# Mutating a minibinder against an HNH nuclease

The target, an HNH nuclease sequence: MRLLLRPEIARQMGIVLLKPGNDLMGVFAQGRVLVEEAPANMAHLPSGRIPDARQPLAEDHLLRPFFTDERVIRAAGGLAALEHWLLLRTDICQYPHASYHHHELVTMRHPPGALAVCWHCDNELRQQTTEQLAELARENVIAWVIDTVLASLGYNRERELSVAELCWWAVSAGIAGAITEEMAQRALRLPSEPEPTVYRESDIVPALPATSILENRLDGYSAEPDWQEQPLGQPLVDVAVEPEAPATFFARPKRIRWTNPAFIKWVKIQPCVCCGKPSDDPHHLIGWGQGGTATKAHDIFTLPLCRRHHDQLHHDRIKFEQEFGLQPVLIIQLLDRAFALGVLA

The starting 89-residue minibinder: MSKIEKMLKEIYEETMKVVKKGGYTPEQLKDYVLALMVKKAMKYGMNQESLDLTFELLDEMAEEAKSKGYPNAEEFEEAVAMLKRIFYD

This is the structural model for those sequences.
């Protein structure tokens, strides 16, 4: 984040006063700041936060194939980097029409990219393939690639990315093949009539030809091998196929039920594992042989669920487990956290 | 003529036409030269040595353009500085 501020000098004290205002004062409380001289083209702007630049490349339909090219996505860091970028930069669920949005965001992969959505929308949408989701995912890929390219060039979001800079990034990343002829032609395009900035007295043709100067300065240089033998690109991110996790289930215990009121009290104050809402009464494991109609499972086999999801699970266990995961897996994750936090010894 | 000599000659000729014409902003000139460098890198190849030689040439061209009073000489010098920030920090 960059601020444009007008300094007031207290020379006798050797102090410079900056007035960021109450909304921006927190920037100076977080640590060290870098101070730079403002560019001349910012002299007319008001004091405050410098706004992000408009990015015309994001709106250019001819560039969509480039931004969604698998080579470009890999060069930008892959879908995992996109997902991380989304969680850092998205404050609100990106899905526009749900009646309820949970406050916690997750990422959901959807071709060609990913979305940042709340837990509720993720549960509702993760199985769908629609053009609405694809367009949202595409918009995220485009914005992420542009931001990644700006950062790789040492810029921030306050600077407009040019097509020439995008093309150079592609060459330097070793993905020049993703550049289309249309992109290359646009990168070379200048306005047919220059914008006048200074009237000139001189249209004098130089007496010495410029080519003779260039030829003299190039004498004696030896050519390096083709760029194919030198790194122009960076290595692609390798994607390893991870093995499937083994299924793990508890052995069936004896009929003596283990109880622990302190653990149950802790489970009761945990958020619902499905949606993050406050949980209701802790849910004891059902349908896996640890409990029956007259006998509850051990207290260690419990989940925090809100009333709605608790009722869903009791209504249709198989559908619940297809949608939210197997009860034993959710219980293992809860127990792992409980041990990590010292709730259980 | 070697590949790098051809590349540098083409960069010189195409860039100086624009600098002599005048009326472009430093940003427009930066993007034009960068696009030329992309085109030449794709055609001839480019490594660190040829990149360094290209910037030596661009510095000499900026000095030549100023000494000869070309219309965009000052804007071109600024464009070269912008390019150096991209490539050399």
């Amino acid at each position: 984040m960059r601020l444009l501020l007008r300094p007031e000098i207290a020379r006798q004290m050797g102090i410079v006063l900056l007035k960021p205002g109450n909304d921006l004062m927190g920037v100076f409380a977080q640590g060290r700041v870098l101070v730079e001289e403002a560019p001349a083209n910012m002299a007319h702007l008001p004091s405050g936060r410098i706004p992000d630049a408009r990015q015309p490349l994001a709106e250019d339909h001819l560039l969509r194939p480039f931004f969604t090219d698998e080579r470009v996505i890999r060069a930008a860091g892959g879908l995992a980097a996109l997902e991380h970028w989304l969680l850092l930069r998205t404050d609100i669920c990106q899905y526009p029409h749900a009646s309820y949005h949970h406050h916690e965001l997750v990422t959901m992969r959807h071709p060609p990219g990913a979305l940042a959505v709340c837990w509720h929308c993720d549960n509702e949408l993760r199985q769908q393939t629609t053009e609405q989701l694809a367009e949202l995912a595409r918009e995220n890929v485009i914005a992420w690639v542009i931001d990644t390219v700006l950062a790789s060039l040492g810029y921030n979001r306050e600077r407009e990315l040019s097509v020439a800079e995008l093309c150079w990034w592609a060459v330097s990343a070793g993905i020049a093949g993703a550049i289309t002829e249309e992109m290359a032609q646009r990168a070379l395009r200048l306005p047919s009539e220059p914008e006048p900035t200074v009237y000139r007295e001189s249209d004098i043709v130089p007496a010495l030809p410029a080519t003779s100067i260039l030829e003299n300065r190039l004498d004696g240089y030896s050519a390096e091998p083709d760029w194919q033998e030198q790194p122009l690109g960076q290595p692609l991110v390798d994607v390893a196929v991870e093995p499937e996790a083994p299924a793990t289930f508890f052995a069936r215990p004896k009929r003596i039920r283990w109880t622990n009121p302190a653990f149950i009290k802790w489970v009761k104050i945990q958020p619902c594992v499905c949606c993050g809402k406050p949980s209701d009464d802790p849910h004891h494991l059902i349908g896996w042989g640890q409990g029956g109609t007259a006998t509850k499972a051990h207290d260690i086999f419990t989940l925090p669920l809100c009333r709605r999801h608790h009722d869903q699970l009791h209504h249709d266990r198989i559908k619940f487990e297809q949608e939210f995961g197997l009860q034993p897996v959710l219980i293992i994750q809860l127990l792992d956290r409980a041990f990590a936090l010292g709730v259980l010894a | 003529m070697s590949k790098i000599e051809k590349m540098l000659k083409e960069i010189y000729e195409e860039t100086m036409k624009v600098v002599k014409k005048g009326g472009y902003t430093p940003e427009q000139l930066k993007d034009y030269v960068l696009a030329l460098m992309v085109k030449k890198a794709m055609k001839y190849g480019m490594n660190q040595e040829s990149l360094d030689l290209t910037f030596e040439l661009l510095d000499e061209m900026a000095e030549e353009a100023k000494s000869k009073g070309y219309p965009n000489a000052e804007e071109f010098e600024e464009a070269v500085a912008m390019l150096k920030r991209i490539f050399y920090d």

All structures and binding changes described here were computed, not measured in the lab.

## The site

The target offered a largely hydrophobic helical surface, including A164, W168, V171, A187 and L188. The binder's second helix lay against it through L34, A35 and V38. Nearby, binder E27 and K30 formed salt bridges with target R159 and E165, respectively, while binder Y24 rested on the target loop around P191.

Each variant was built on the best design so far, called the working design. Below, residues belong to the binder unless marked as the target's.

## G23Y+V38I+K68I

With G23Y+V38I+K68I in place, predicted binding was far worse. V38 had nestled against target C167, W168 and V171, loop residue G23 had grazed the target, and K68 had no lasting contact. The variant could not be placed reliably, possibly because of crowding at 38 or lost glycine flexibility.

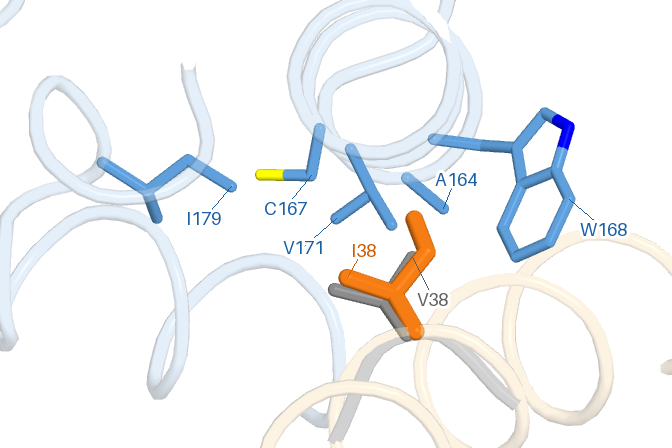
V38I on the earlier pose, with the old side chain gray, the new one orange, and target residues including C167, W168 and V171 blue. Here and below, any dashes link polar atoms that lie close in one sampled model; the discussion ignores those that don't recur across predictions.

## Q28V+L34A+A35I

As modeled, Q28V+L34A+A35I greatly impaired binding. Q28 had touched target P191, L34 target A164, E165 and W168, and A35 target A187 and L188. No dependable pose remained. Shrinking 34 may have removed packing, while enlarging 35 may have held the helices apart.

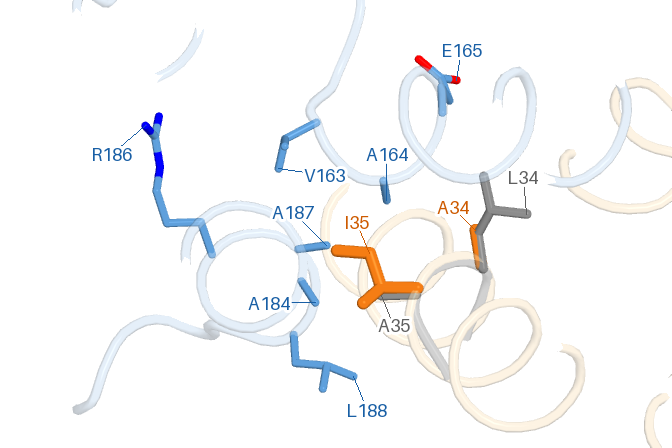
L34A and A35I on the earlier pose, beside target A164, E165, A187 and L188.

## E5V+Y12I+Y24I+Q28M

The E5V+Y12I+Y24I+Q28M variant was a much weaker predicted binder. Y24 had hydrogen-bonded to the backbone of target P191, which Q28 also touched, whereas E5 and Y12 lacked steady contacts. The new placement was too uncertain to show which mutation mattered.

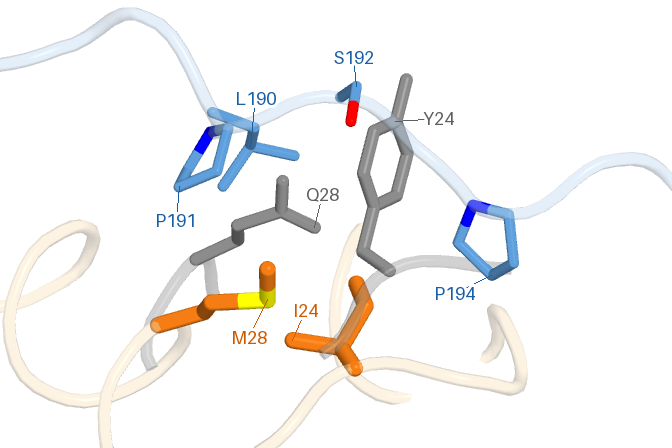
Y24I and Q28M near target L190, P191 and P194.

## K39L+E49K

Next to the working design, K39L+E49K was predicted to bind far worse. K39 had only brushed target L188, and E49 had no regular partner. These sparse contacts did not explain why the variant lacked a convincing pose.

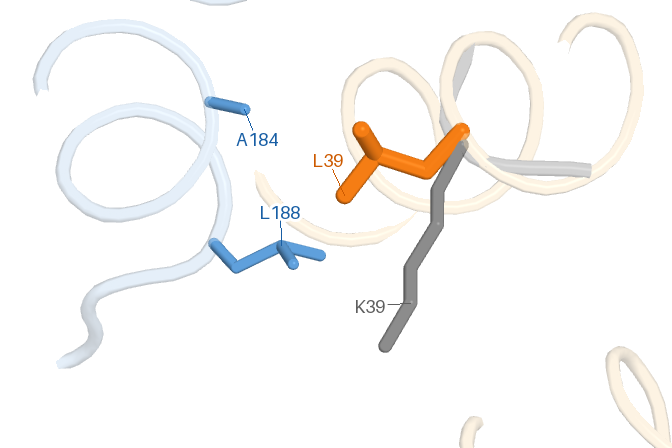
K39L on the earlier pose, near target A184 and L188.

## D31H+Y70W

Introducing D31H+Y70W sharply impaired predicted binding. D31 had hydrogen-bonded to target S162 and lain against target A164, while Y70 had no steady contact. The complex became uncertain, perhaps because a bulkier histidine ring could not reproduce aspartate's short polar link.

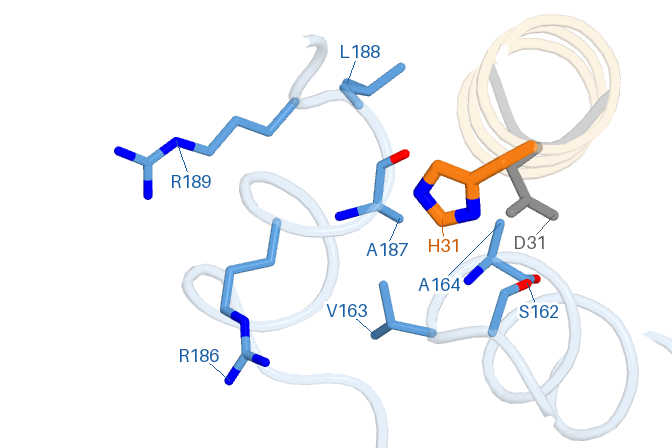
D31H on the earlier pose, near target S162, A164 and A187.

## Y12I+K21L+Y32L+P71E

After Y12I+K21L+Y32L+P71E, computed binding deteriorated. The binder shifted, and the formerly unengaged position 12 met target A210, I213 and L214. However, L21 lost lysine's hydrogen bond to the target S192 backbone, and L32 kept target L190 but lost target L188. New contacts did not guarantee a better design.

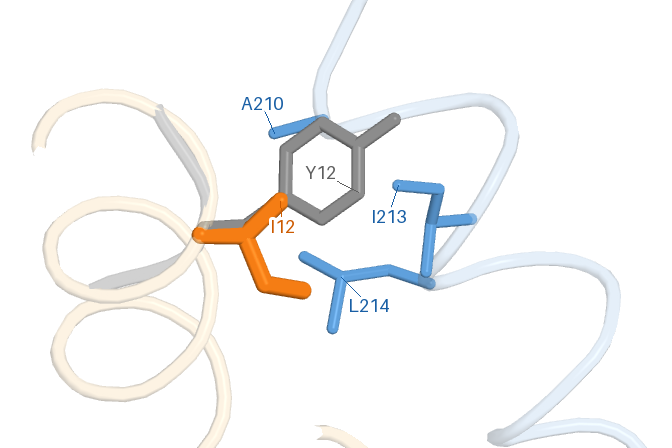
Y12I on the new pose, beside target A210, I213 and L214.

## G22V+A35Y+M42E

With G22V+A35Y+M42E, the binder was expected to bind far worse. G22 had skimmed target P194, A35 had fitted against target A187 and L188, and M42 against target A176. No credible arrangement emerged. Tyrosine was plausibly too large at 35, and glutamate a poor match for methionine's nonpolar contact.

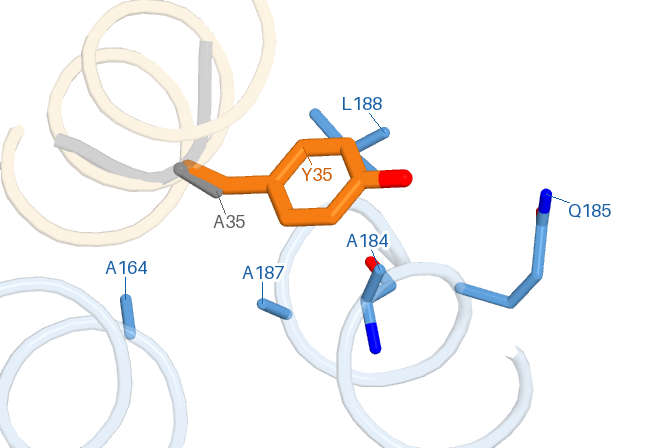
A35Y on the earlier pose, near target A184, A187 and L188.

## L34E+K39I+E64L+I86Y

In the model, L34E+K39I+E64L+I86Y severely weakened binding and left the pose unresolved. L34 had packed against target E165 and W168, and I86 against target Y155; the other two had little or no contact. Burying a carboxylate at 34 beside the target's own glutamate was a likely cost.

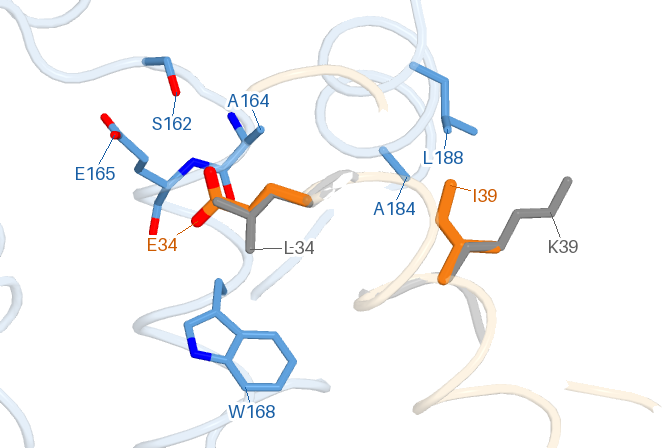
L34E and K39I on the earlier pose, near target E165, W168 and L188.

## K9H+E49L+E60Y

K9H+E49L+E60Y gave a predicted binder comparable to the working design. All three positions gained partners as the pose shifted: H9 hydrogen-bonded to target T211, L49 met target Y221, and Y60 met target I213. K21 and Y24 lost their bonds to the target backbone, possibly offsetting this. The starting sequence remained the working design.

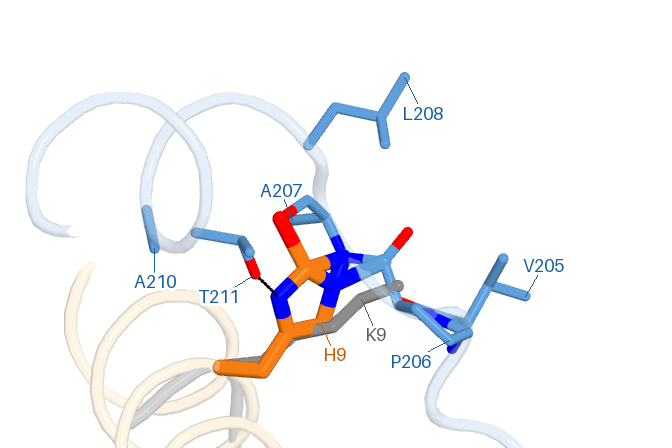
K9H on the new pose, near target A210 and T211.

## M42K+E49K

Compared with the working design, M42K+E49K was predicted to bind better, and it was carried forward. M42 had packed against target A176, whereas K42 only grazed target A176 and I179; position 49 still had no partner. The benefit may have come from a shifted pose, in which E5 reached target L218 and E56 formed a salt bridge with target R217, although K21 lost its hydrogen bond.

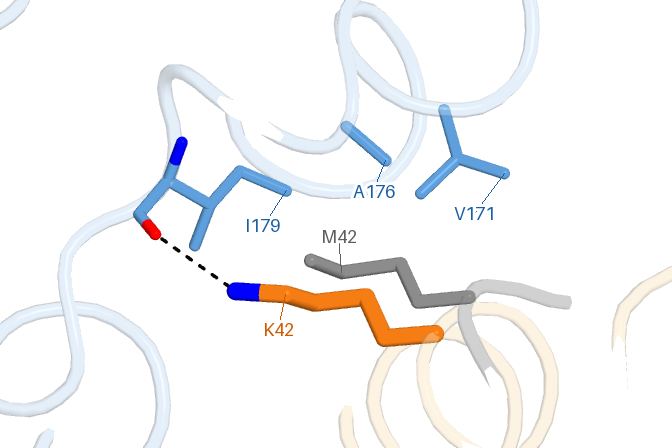
M42K beside target V171, A176 and I179.

## A35S+E64F

Adding A35S+E64F greatly impaired computed binding, leaving no trustworthy pose. A35 had faced target A187 and L188, while E64 had just reached target P209. Serine is small, but its hydroxyl may have been costly to bury against nonpolar side chains.

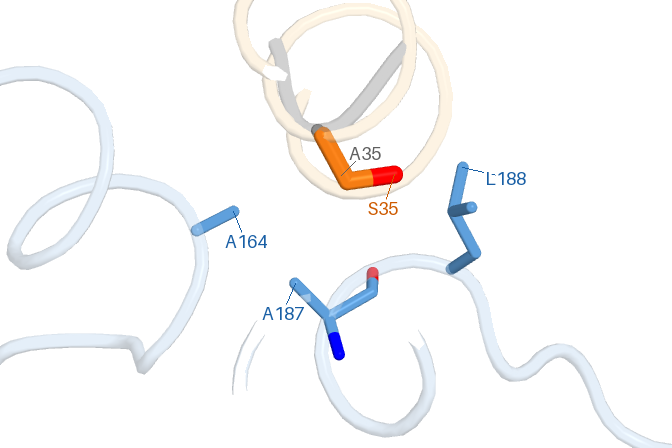
A35S on the earlier pose, beside target A164, A187 and L188.

## K42E+E64D

After K42E+E64D, predicted binding fell steeply and the placement became unreliable. K42 had lightly touched target A176 and I179, and E64 target P209. Since E64D preserved charge, the charge reversal at 42 was the likelier cause, though it was not tested alone.

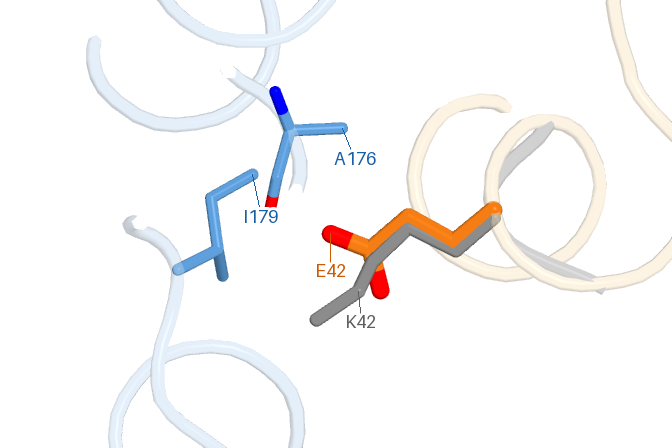
K42E on the earlier pose, near target A176 and I179.

## I4E+A35G+S50T+T54I

With I4E+A35G+S50T+T54I in place, predicted binding improved, and this became the working design. G35 touched target A187 and L188 more lightly than alanine had, and the other three positions remained without steady contacts. The binder shifted, bringing M37 onto target W168. Removing a methyl group may have let the helix settle differently.

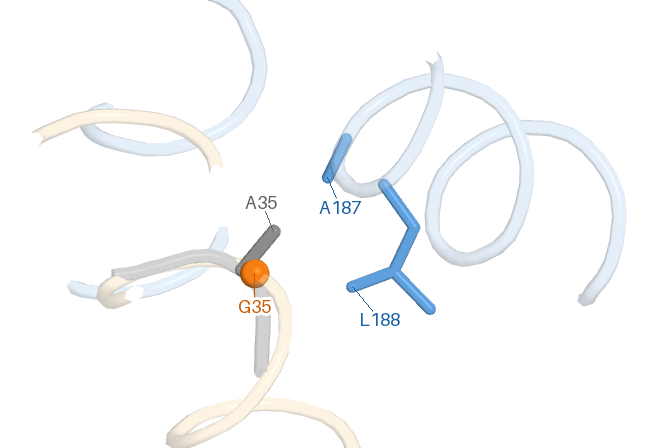
A35G on the new pose, beside target A187 and L188.

## D31L+R85F

As modeled, D31L+R85F weakened binding drastically, with no clear pose. R85 had lain against target Y155, and D31 had bonded to target S162. Leucine cannot make that hydrogen bond, which may have mattered more than relieving repulsion from target E165.

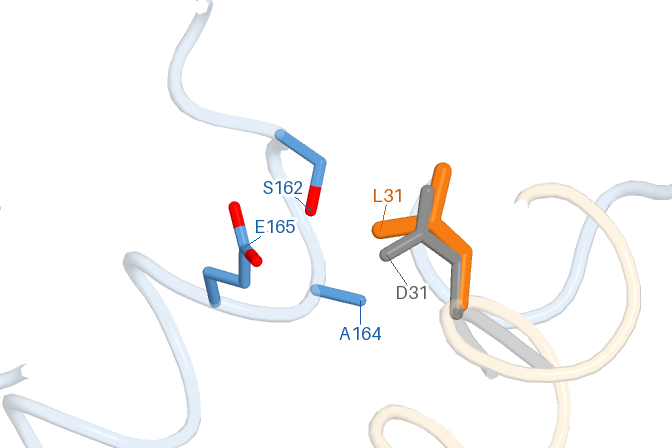
D31L on the earlier pose, near target S162, A164 and E165.

## K39L+F55V+V80I

K39L+F55V+V80I made a stronger predicted binder and was kept. L39 brushed target A184 as well as the target L188 that lysine had reached, while positions 55 and 80 stayed unengaged. In the adjusted pose, A41 packed against target V171 and K42 against target I179. K39L had fared badly alongside E49K earlier, yet both were now present, suggesting that their effects depended on the surrounding sequence.

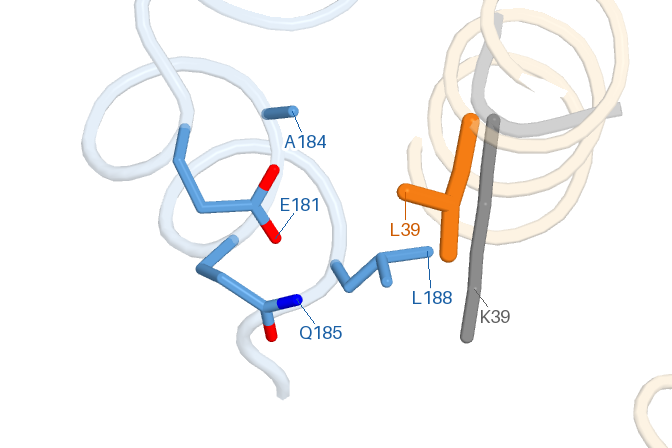
K39L near target E181, A184, Q185 and L188.

## T25Y+Y32H

Next to the working design, T25Y+Y32H was predicted to bind about equally well and was not kept. Like tyrosine, H32 lay against target L188 and L190, and it added a hydrogen bond to the target L188 backbone without evident benefit. Position 25 still lacked a partner.

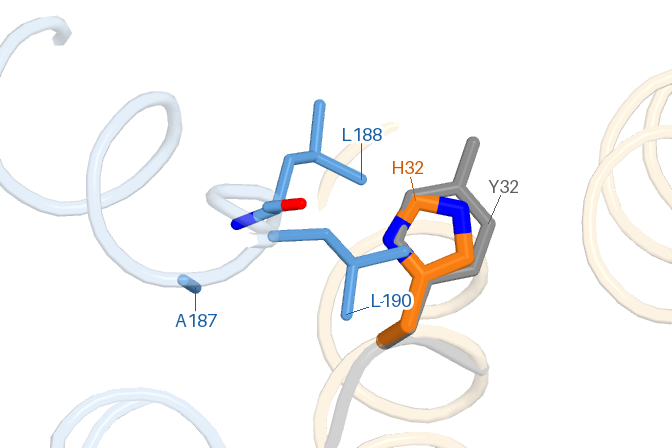
Y32H on the new pose, beside target A187, L188 and L190.

## Y24L+Q28M+L36R

Introducing Y24L+Q28M+L36R left predicted binding essentially unchanged, so the working design stood. L24 kept target L190 but lost tyrosine's packing and hydrogen bond at target P191. M28 and R36 preserved contacts with target P191 and L188, respectively, while V18 and Y32 lost some packing as the pose moved. This edge of the interface appeared to tolerate some change.

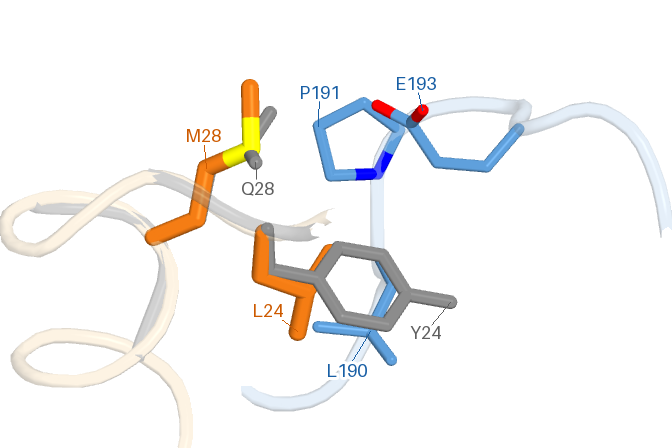
Y24L and Q28M on the new pose, near target L190, P191 and E193.

## The resulting design

The best design carried I4E+A35G+K39L+M42K+E49K+S50T+T54I+F55V+V80I. It was predicted to bind far better than the start, with a confidently modeled interface.

Its sequence: MSKEEKMLKEIYEETMKVVKKGGYTPEQLKDYVLGLMVLKAKKYGMNQKTLDLIVELLDEMAEEAKSKGYPNAEEFEEAIAMLKRIFYD

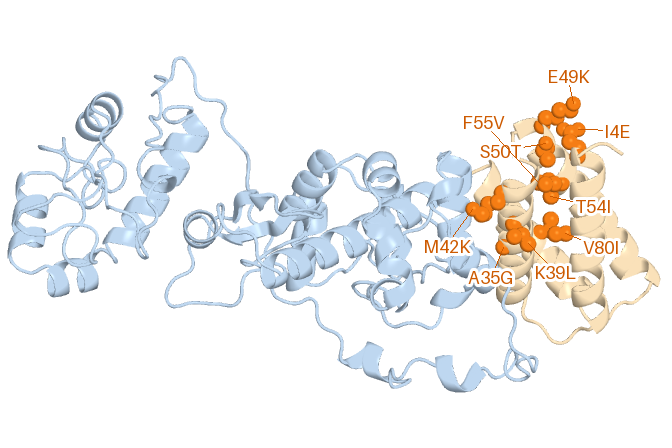
The final complex, with the target pale blue, the binder pale orange, and side chains that differ from the start as orange spheres.

## What this target wants from a binder

Mutations always came in groups, so preferences at single positions are inferences. The predictions favored hydrophobic cover over target W168, supplied by L34, M37, V38, M46, L51 and F87, with A41 on target V171 and I86 on target Y155. They favored a tiny residue at 35, glycine or alanine, opposite target A187 and L188.

Around that core, the favored designs kept D31 bonded to target S162, and E27 and K30 paired with target R159 and E165, although those salt bridges were never mutated. Lysine suited position 42, where it ultimately hydrogen-bonded to the backbone of target A176 and I179. Along target L188 to P191, positions 24, 28, 32 and 36 accepted some other sizable side chains.

The predictions disfavored variants with bulk or a hydroxyl at 35, alanine or glutamate at 34, histidine or leucine at 31, or glutamate at 42. Extra contacts around target I213 were not enough to improve predicted binding. Every gain came with a shifted pose and a mutation in the second helix, while D31, L34 and V38 stayed intact.